Researcher: The target is a DUF4232 domain-containing protein from an unclassified Streptomyces, possibly just one domain of it. The site centres on a strand and its flanking loops.

Target sequence: MRSAIAACLAVTAWGVTGHRLSFRDGRADDADRVAVGRLCRSALPGSMQLSCGSYGFGDLRYVCPAPRRDDGTCVPTSAVTVRNSGDSSAYVSWIAGPRPGVREQGREQRVSPGREVTLRPGRGRLLFDVTLRGGGDKPSSLEVVRVR

Starting minibinder, 64 residues: MILRVRAKDQAEAVAKVREVEAGVKGRVLKVKLVQTKKGVYVYIFLEKDATLPERIKREFEEVQ

Here is the predicted structure of the unmutated complex.
């Protein structure tokens, strides 16, 4: 008699395929792209940063022309201007780099209510994210007012 | 030192940060939340000489 049972645990880590972010559906005009009027709101404690790219702004890396027939391509975002649309201070920074594996985060900038800040990733770099940190006492909010 | 953990939503994410704040000896420098399809990823940045209790070491993944 023989019982040779080789139990191989062939569990692949679900969700490790994550490099097709903004085009996972194969549509370039997905509503997940950054646009004027998009909001990022946080009610998190003041020590916590919120990823605005994942919490309202959408994909910040590229700007695509509305009539694609004119030039037919999307270009890297050169600047995003956001306004503090809340009524308390917001602490804003960016995450950028030449490619997904090489990222840096800029110094936080304090933005008073109603004021704007323009975030520029720099030549040869993609804007991967914008972060929002509030004071913790009140919800904070950023609105995209310009994208280039 | 960077700890990472997945939470189902922001409320659970905040609770996990509170666990770290209560259990770790050392300063929490910053925390970042990222929404993904699998849930909320929580990144907790600690000073390099922070001390982690065993429960935190088992629950949280240390990343670069």

Modeller: All structures and outcomes here are computed predictions, not assay results. Each mutant of the binder is made from and compared with the reference, the best design so far.

Researcher: Binder Val14 and Val31 rest on target Met48, Val14 also meets target Pro45, and binder Glu21 grazes target Ser47. Is binding lost with V14E+E21L+V31T?

Modeller: Yes, predicted binding declines, and no reliable pose emerges. Polar replacements for the valines may suit this hydrophobic patch poorly, though no mutation is isolated.

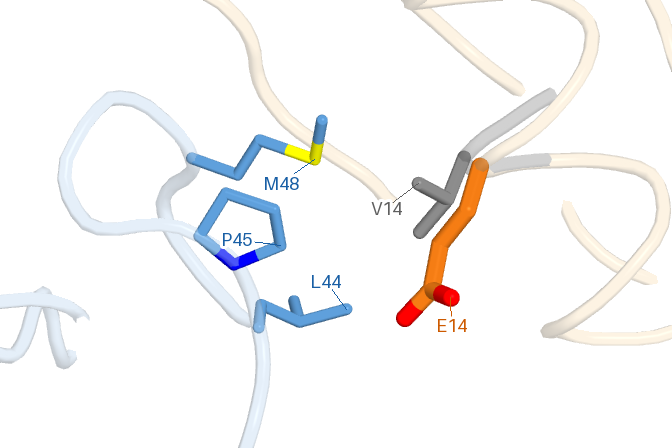
V14E overlaid on the earlier pose, with the old side chain gray, the new one orange, and target Leu44, Pro45 and Met48 blue. Dashes in these pictures mark polar contacts in a single prediction; only those that persist from model to model count as bonds in the text.

Researcher: Gln10, in the binder's first helix, touches target Leu44 and hydrogen-bonds to target Tyr55. Does Q10I do anything to binding at all?

Modeller: Yes, it weakens predicted binding. The pose is uncertain, but isoleucine's side chain cannot hydrogen-bond, which may explain the loss.

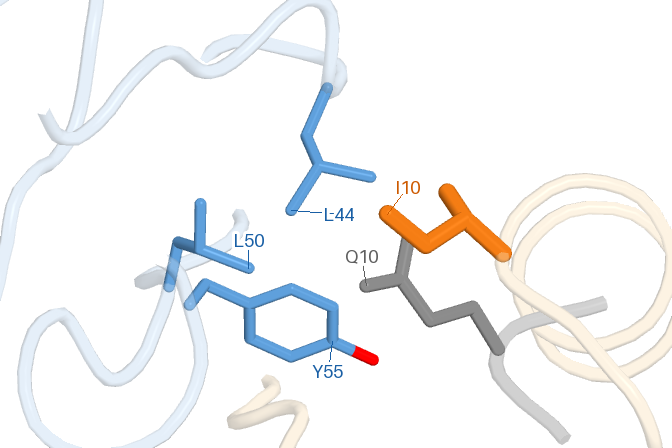
Q10I with target Leu44, Leu50 and Tyr55.

Researcher: On the binder's second strand, Lys32 forms a salt bridge with target Asp129, and Gln35 hydrogen-bonds to target Tyr55. Binder Arg18 and Glu21 hardly reach the target. Is R18Y+E21A+K32E+Q35N an upgrade?

Modeller: No, a predicted downgrade, without a dependable pose. Glutamate might repel target Asp129, and the shorter asparagine might miss target Tyr55.

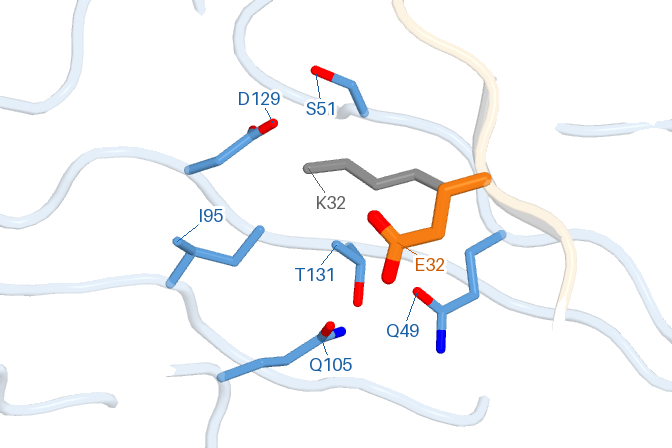
K32E overlaid on the earlier pose, with target Gln49, Ile95 and Asp129.

Researcher: Binder Leu33 lies against target Leu44 and Met48, and binder Lys30 hydrogen-bonds to target Gln105. Binder Glu21 and Lys38 make little contact. True or false: E21M+K30M+L33Q+K38P changes binding very little.

Modeller: False; modelled binding deteriorates, and the placement is unclear. Polar glutamine on a hydrophobic patch is one possible cause among several.

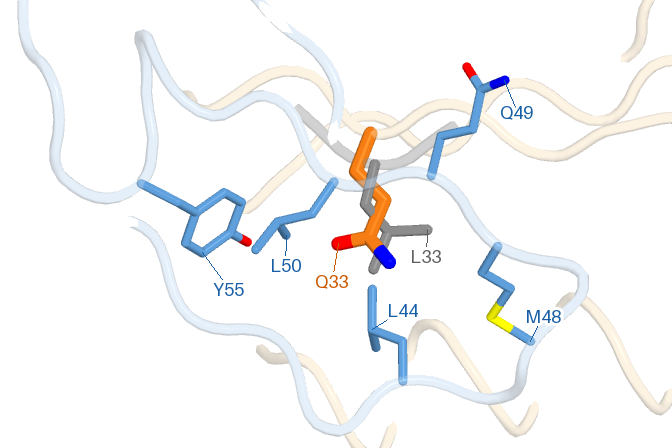
L33Q overlaid on the earlier pose, with target Leu44 and Met48.

Researcher: Binder Lys32 touches target Gln49, Ile95 and Asp129, binder Leu33 pairs its backbone with target Gln49 and Ser51, and binder Tyr41 has no lasting contact. True or false: K32H+L33A+Y41H would boost affinity.

Modeller: True, predicted affinity goes up, making this the reference. Binder His32 hydrogen-bonds to target Gln49 and touches target Ser51, while binder Ala33 keeps the pairing and His41 stays unengaged. The pose shifts, giving up the salt bridge and the hydrogen bonds to target Tyr55. Small alanine may let the strands settle together, but the credit belongs to the set.

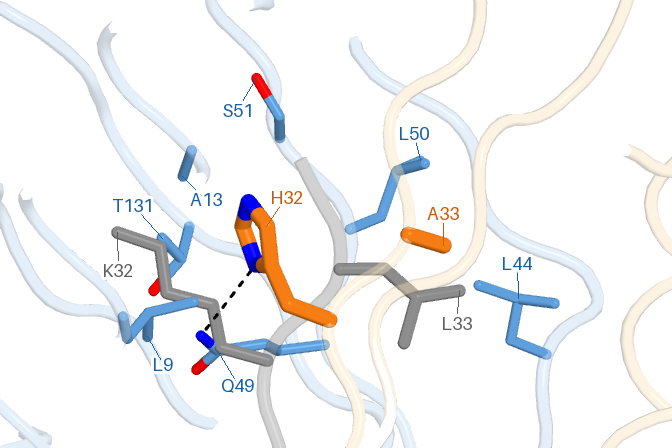
K32H+L33A with target Leu44, Gln49 and Ser51.

Researcher: Binder Lys30 now only brushes target Gln49 and Gln105. Is binding lost with K30R?

Modeller: Yes, computed binding declines. Arginine reaches target Ile5 and hydrogen-bonds to target Gln49, but binder His32 trades target Ser51 for Trp14. The larger group may push the strand into a poorer position.

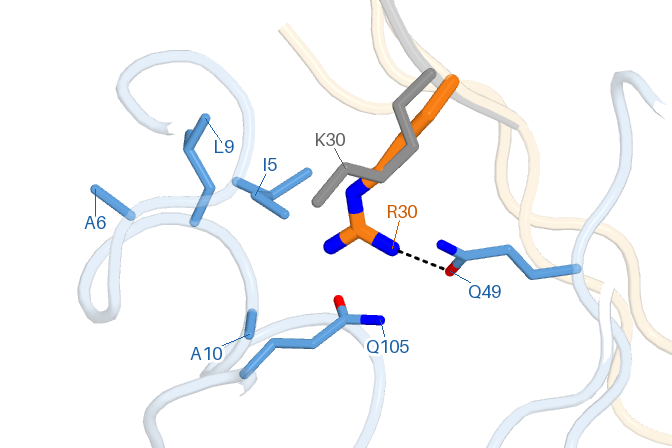
K30R with target Ile5, Gln49 and Gln105.

Researcher: Binder Gln35 leans on target Tyr55. Does Q35E affect binding at all?

Modeller: Yes, it strengthens predicted binding and is carried forward. Glutamate keeps that contact, and in the shifted pose binder Lys37 joins it, while binder Gln10 hydrogen-bonds to the backbone of target Arg41. Attraction between the new negative charge and that arginine may help.

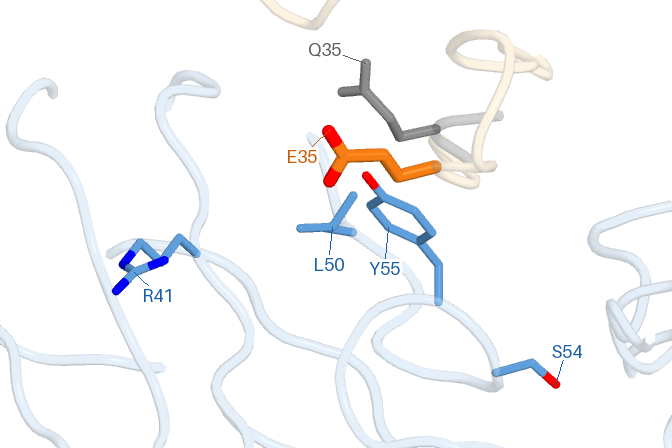
Q35E with target Arg41, Ser54 and Tyr55.

Researcher: Next along the strand, binder Thr36 skims target Tyr55. Is T36V an upgrade?

Modeller: No, more of a predicted sidegrade, so the reference stays. Valine is similar in size and just as peripheral. Binder Gln10 gains target Ser42 while binder Glu35 leaves target Tyr55, perhaps an even trade.

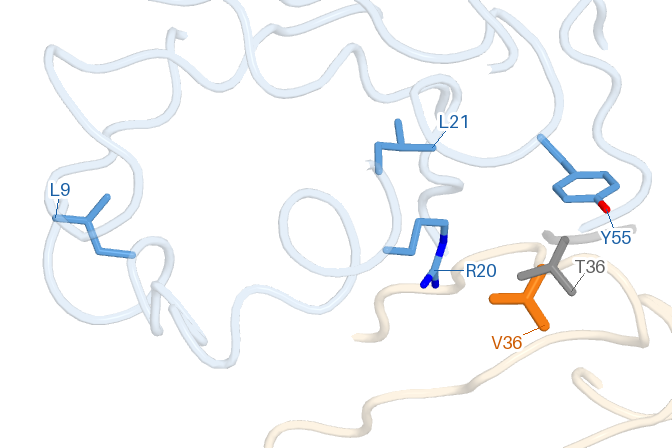
T36V with target Arg20 and Tyr55.

Researcher: Binder Val31 and Ala33 pair with the target strand's backbone, while binder Val63 is off the interface. True or false: V31P+A33S+V63F changes binding very little.

Modeller: False; predicted binding deteriorates sharply. Proline touches target Met48, Gln49 and Arg133, and serine hydrogen-bonds to target Gln49, but the backbone pairing vanishes. Proline lacks the amide hydrogen used in pairing, making it a likely but unproven culprit.

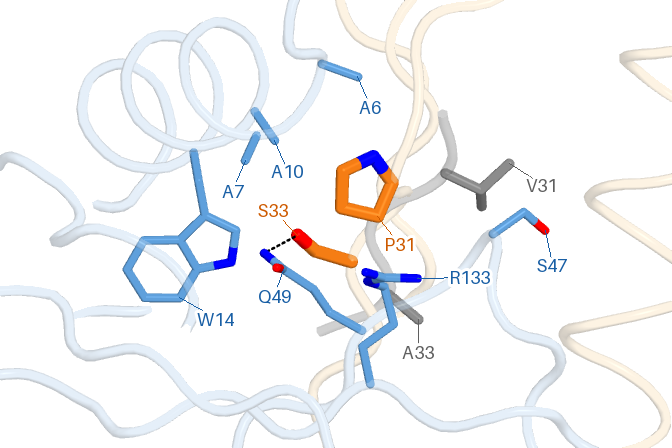
V31P+A33S with target Gln49 and Arg133.

Researcher: Binder His32 hydrogen-bonds to target Gln49. True or false: H32M would boost affinity.

Modeller: False; expected affinity drops steeply. Methionine touches target Gln49 and Thr131 without that bond, and the binder loses its Gln10 bond to target Arg41 and its Lys37 contact with target Tyr55. Histidine's polar ring probably helps set the whole pose.

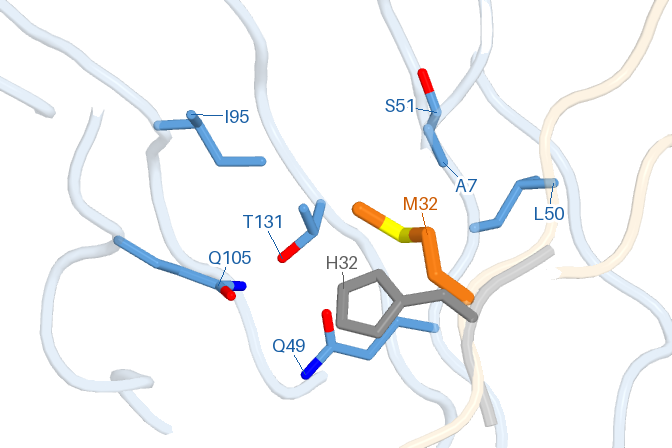
H32M with target Gln49, Ser51 and Thr131.

Researcher: In the reference, binder Lys30 lies on target Trp14 and binder Val31 on target Met48. Binder Ala33 pairs through its backbone, and Val63 is unengaged. Is binding lost with K30E+V31I+A33S+V63A?

Modeller: Yes, modelled binding declines, although the pairing survives and serine adds contact with target Leu50. Glutamate hydrogen-bonds to target Gln49 instead of covering Trp14, possibly a poor exchange, but the effects cannot be separated.

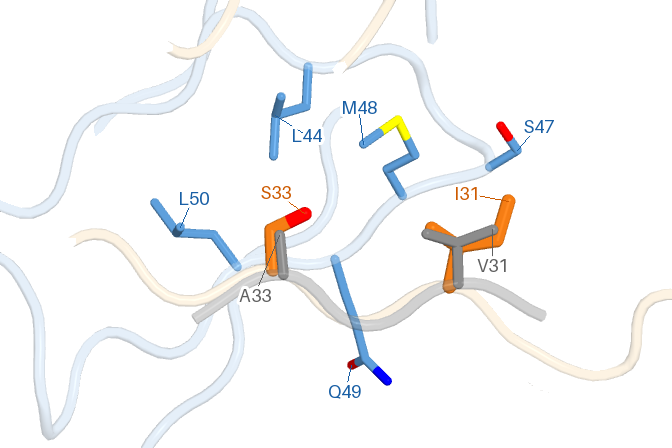
V31I+A33S with target Met48, Gln49 and Leu50.

Researcher: Phe45, on the binder's third strand, sits against target Trp14 and Thr17. Does F45Y do anything to binding?

Modeller: Not really, it's predicted to be neutral, and the reference stands. Tyrosine holds no stable contact, suggesting that this packing is dispensable.

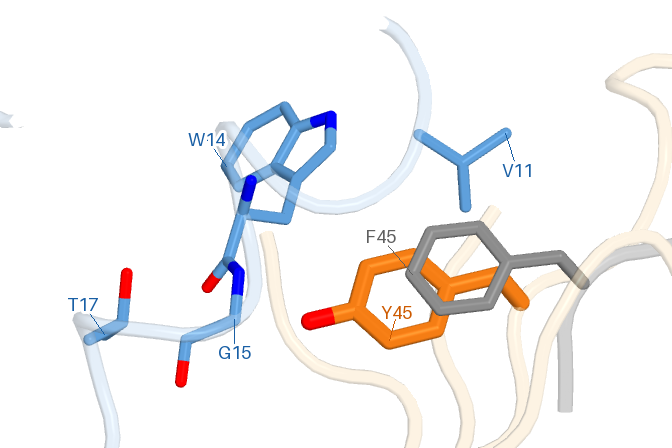
F45Y with target Trp14 and Thr17.

Researcher: Binder Lys30, Val34 and Glu35 meet target Trp14, Ser51 and Tyr55 respectively, with binder Thr36 at the fringe. Is K30E+V34A+E35D+T36I an upgrade?

Modeller: No, a large predicted downgrade. Aspartate keeps target Tyr55, but binder Lys37 and the new isoleucine lose it. Glutamate swaps target Trp14 for Gln49, and alanine scarcely reaches target Ser51. Thinner packing along the strand is a plausible cause.

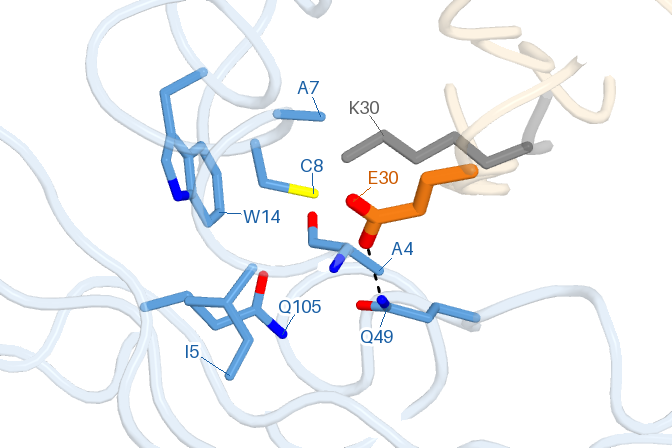
K30E with target Trp14 and Gln49.

Researcher: Binder Ala33 pairs with target Gln49 and Ser51, binder Thr36 grazes target Tyr55, and binder Phe45 meets target Trp14 and Thr17. True or false: A33Q+T36M+F45V changes binding very little.

Modeller: False; computed binding deteriorates greatly, leaving no trustworthy pose. Glutamine may crowd the paired strands, though the other mutations could contribute.

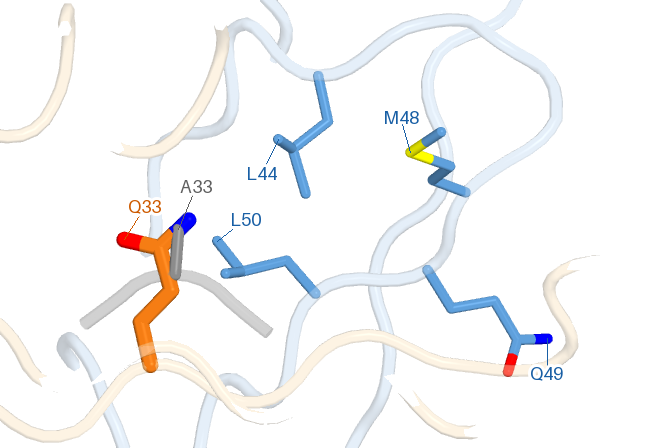
A33Q with target Leu44, Met48 and Leu50.

Researcher: Binder Lys30 touches target Trp14, while binder Tyr43, Lys48 and Val63 lack steady partners. True or false: K30L+Y43F+K48P+V63I would boost affinity.

Modeller: True, predicted affinity rises, and this becomes the reference. Leucine nestles against target Trp14 and Gln49, and phenylalanine, on the third strand, meets target Thr17. Isoleucine brushes target Val16, and the loop proline stays clear. Together they may give the target's helix better hydrophobic cover.

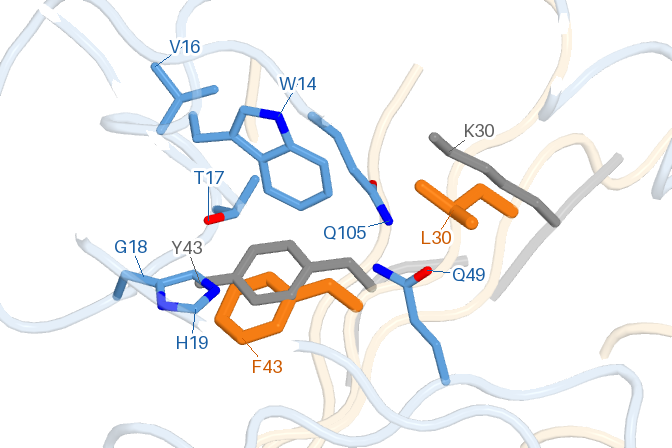
K30L+Y43F with target Trp14, Thr17 and Gln49.

Researcher: With binder Leu30 against target Trp14 and Gln49, is binding lost with L30Y?

Modeller: Yes, predicted binding declines. Tyrosine finds no steady partner, and binder His32 also leaves target Trp14. The ring may be too bulky for this spot.

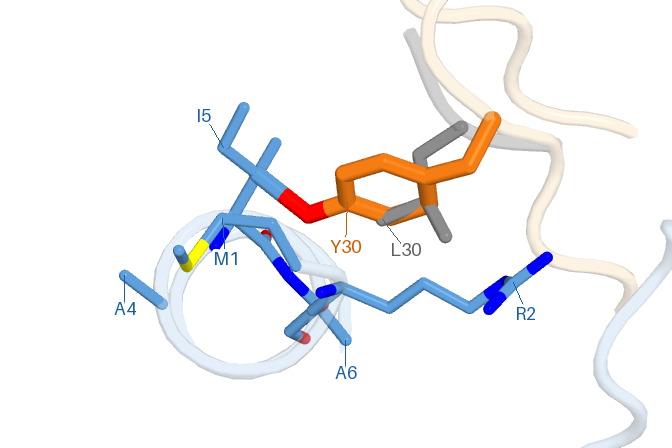
L30Y with the old binder overlaid on the new pose, showing target Met1, Arg2 and Ile5.

Researcher: Binder His32 touches target Trp14, Gln49 and Ser51, binder Lys37 meets target Tyr55, and binder Phe43 meets target Thr17. Does H32K+K37S+F43Y do anything to binding?

Modeller: Yes, it greatly weakens modelled binding. The new lysine keeps only target Gln49, without the hydrogen bond, serine loses contact, and tyrosine just grazes target Phe57 and Asp59. These losses probably add up.

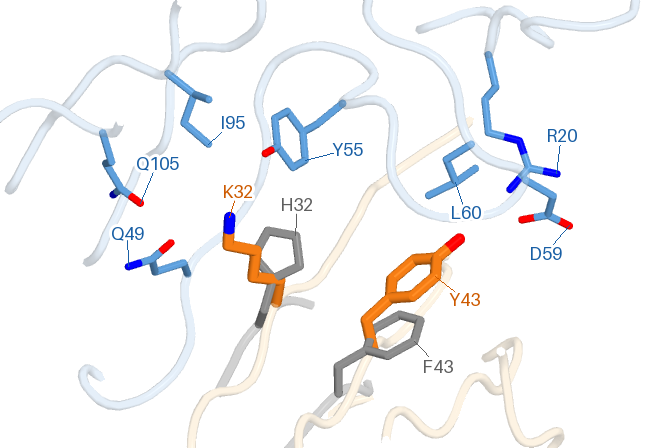
H32K+F43Y with target Gln49 and Asp59.

Researcher: Is L30V, shortening the binder leucine that lies on target Trp14 and Gln49, an upgrade?

Modeller: No, a computed downgrade. Valine misses target Trp14 and hardly meets Gln49, so a hydrophobic side chain apparently needs enough reach too.

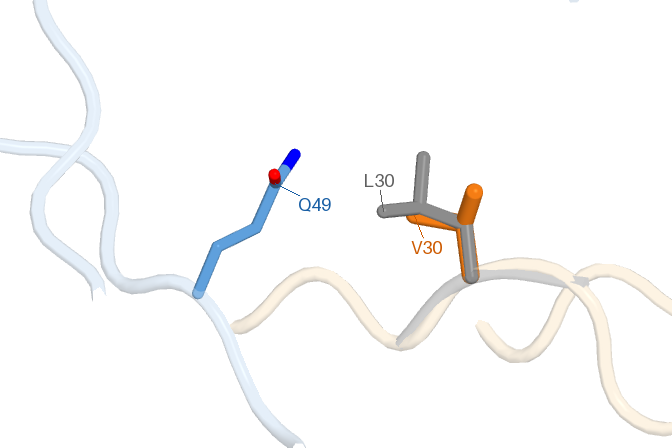
L30V with the old binder overlaid on the new pose, showing target Gln49.

Researcher: True or false: L30E, putting a charge where that leucine meets target Trp14 and Gln49, changes binding very little.

Modeller: False; predicted binding deteriorates severely. Glutamate merely skims target Gln49. Binder His32 trades target Trp14 and Ser51 for Phe57, and binder Glu35 leaves target Tyr55. A new salt bridge from binder Lys37 to target Asp29 does not compensate. A carboxylate is probably a poor partner for the tryptophan ring.

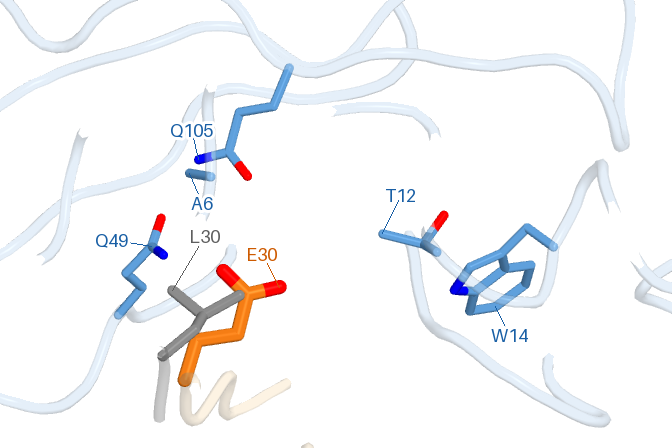
L30E with target Trp14, Gln49 and Gln105.

Researcher: Which design is best overall?

Modeller: The one carrying K30L+K32H+L33A+Q35E+Y41H+Y43F+K48P+V63I. It is predicted to bind far better than the start, with a confidently modelled interface.

Final sequence: MILRVRAKDQAEAVAKVREVEAGVKGRVLLVHAVETKKGVHVFIFLEPDATLPERIKREFEEIQ

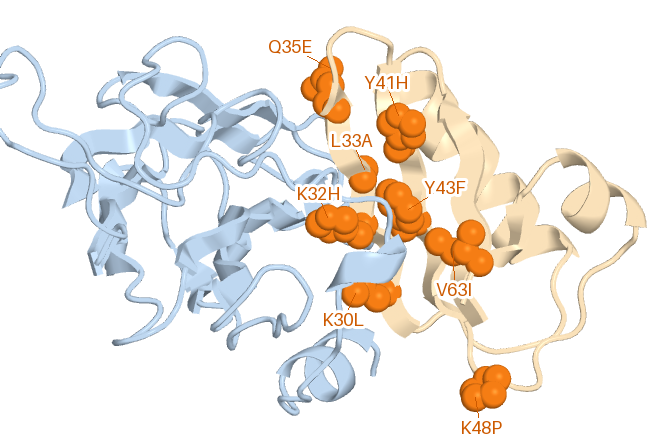
The final complex, with the target pale blue, the binder pale orange, and side chains that differ from the start as orange spheres.

Researcher: What does this target want from a binder?

Modeller: The predictions favor a strand whose Val31 and Ala33 pair backbones with target Gln49 and Ser51. Single mutations give the clearest support to leucine at binder position 30, against target Trp14; histidine at 32, hydrogen-bonding to target Gln49; glutamate at 35, beside target Tyr55; and a hydrogen-bonding glutamine at 10. Small alanine at 33 and phenylalanine at 43 are favored only as parts of combinations. Binder valines 14, 17 and 31 cover the hydrophobic patch at target Pro45 and Met48.

Binder positions 36 and 45 tolerate conservative swaps. The predictions disfavor charged, shorter or bulkier replacements for binder Leu30 and methionine at 32. Less certainly, they argue against proline at 31 and polar side chains at 14 or 33.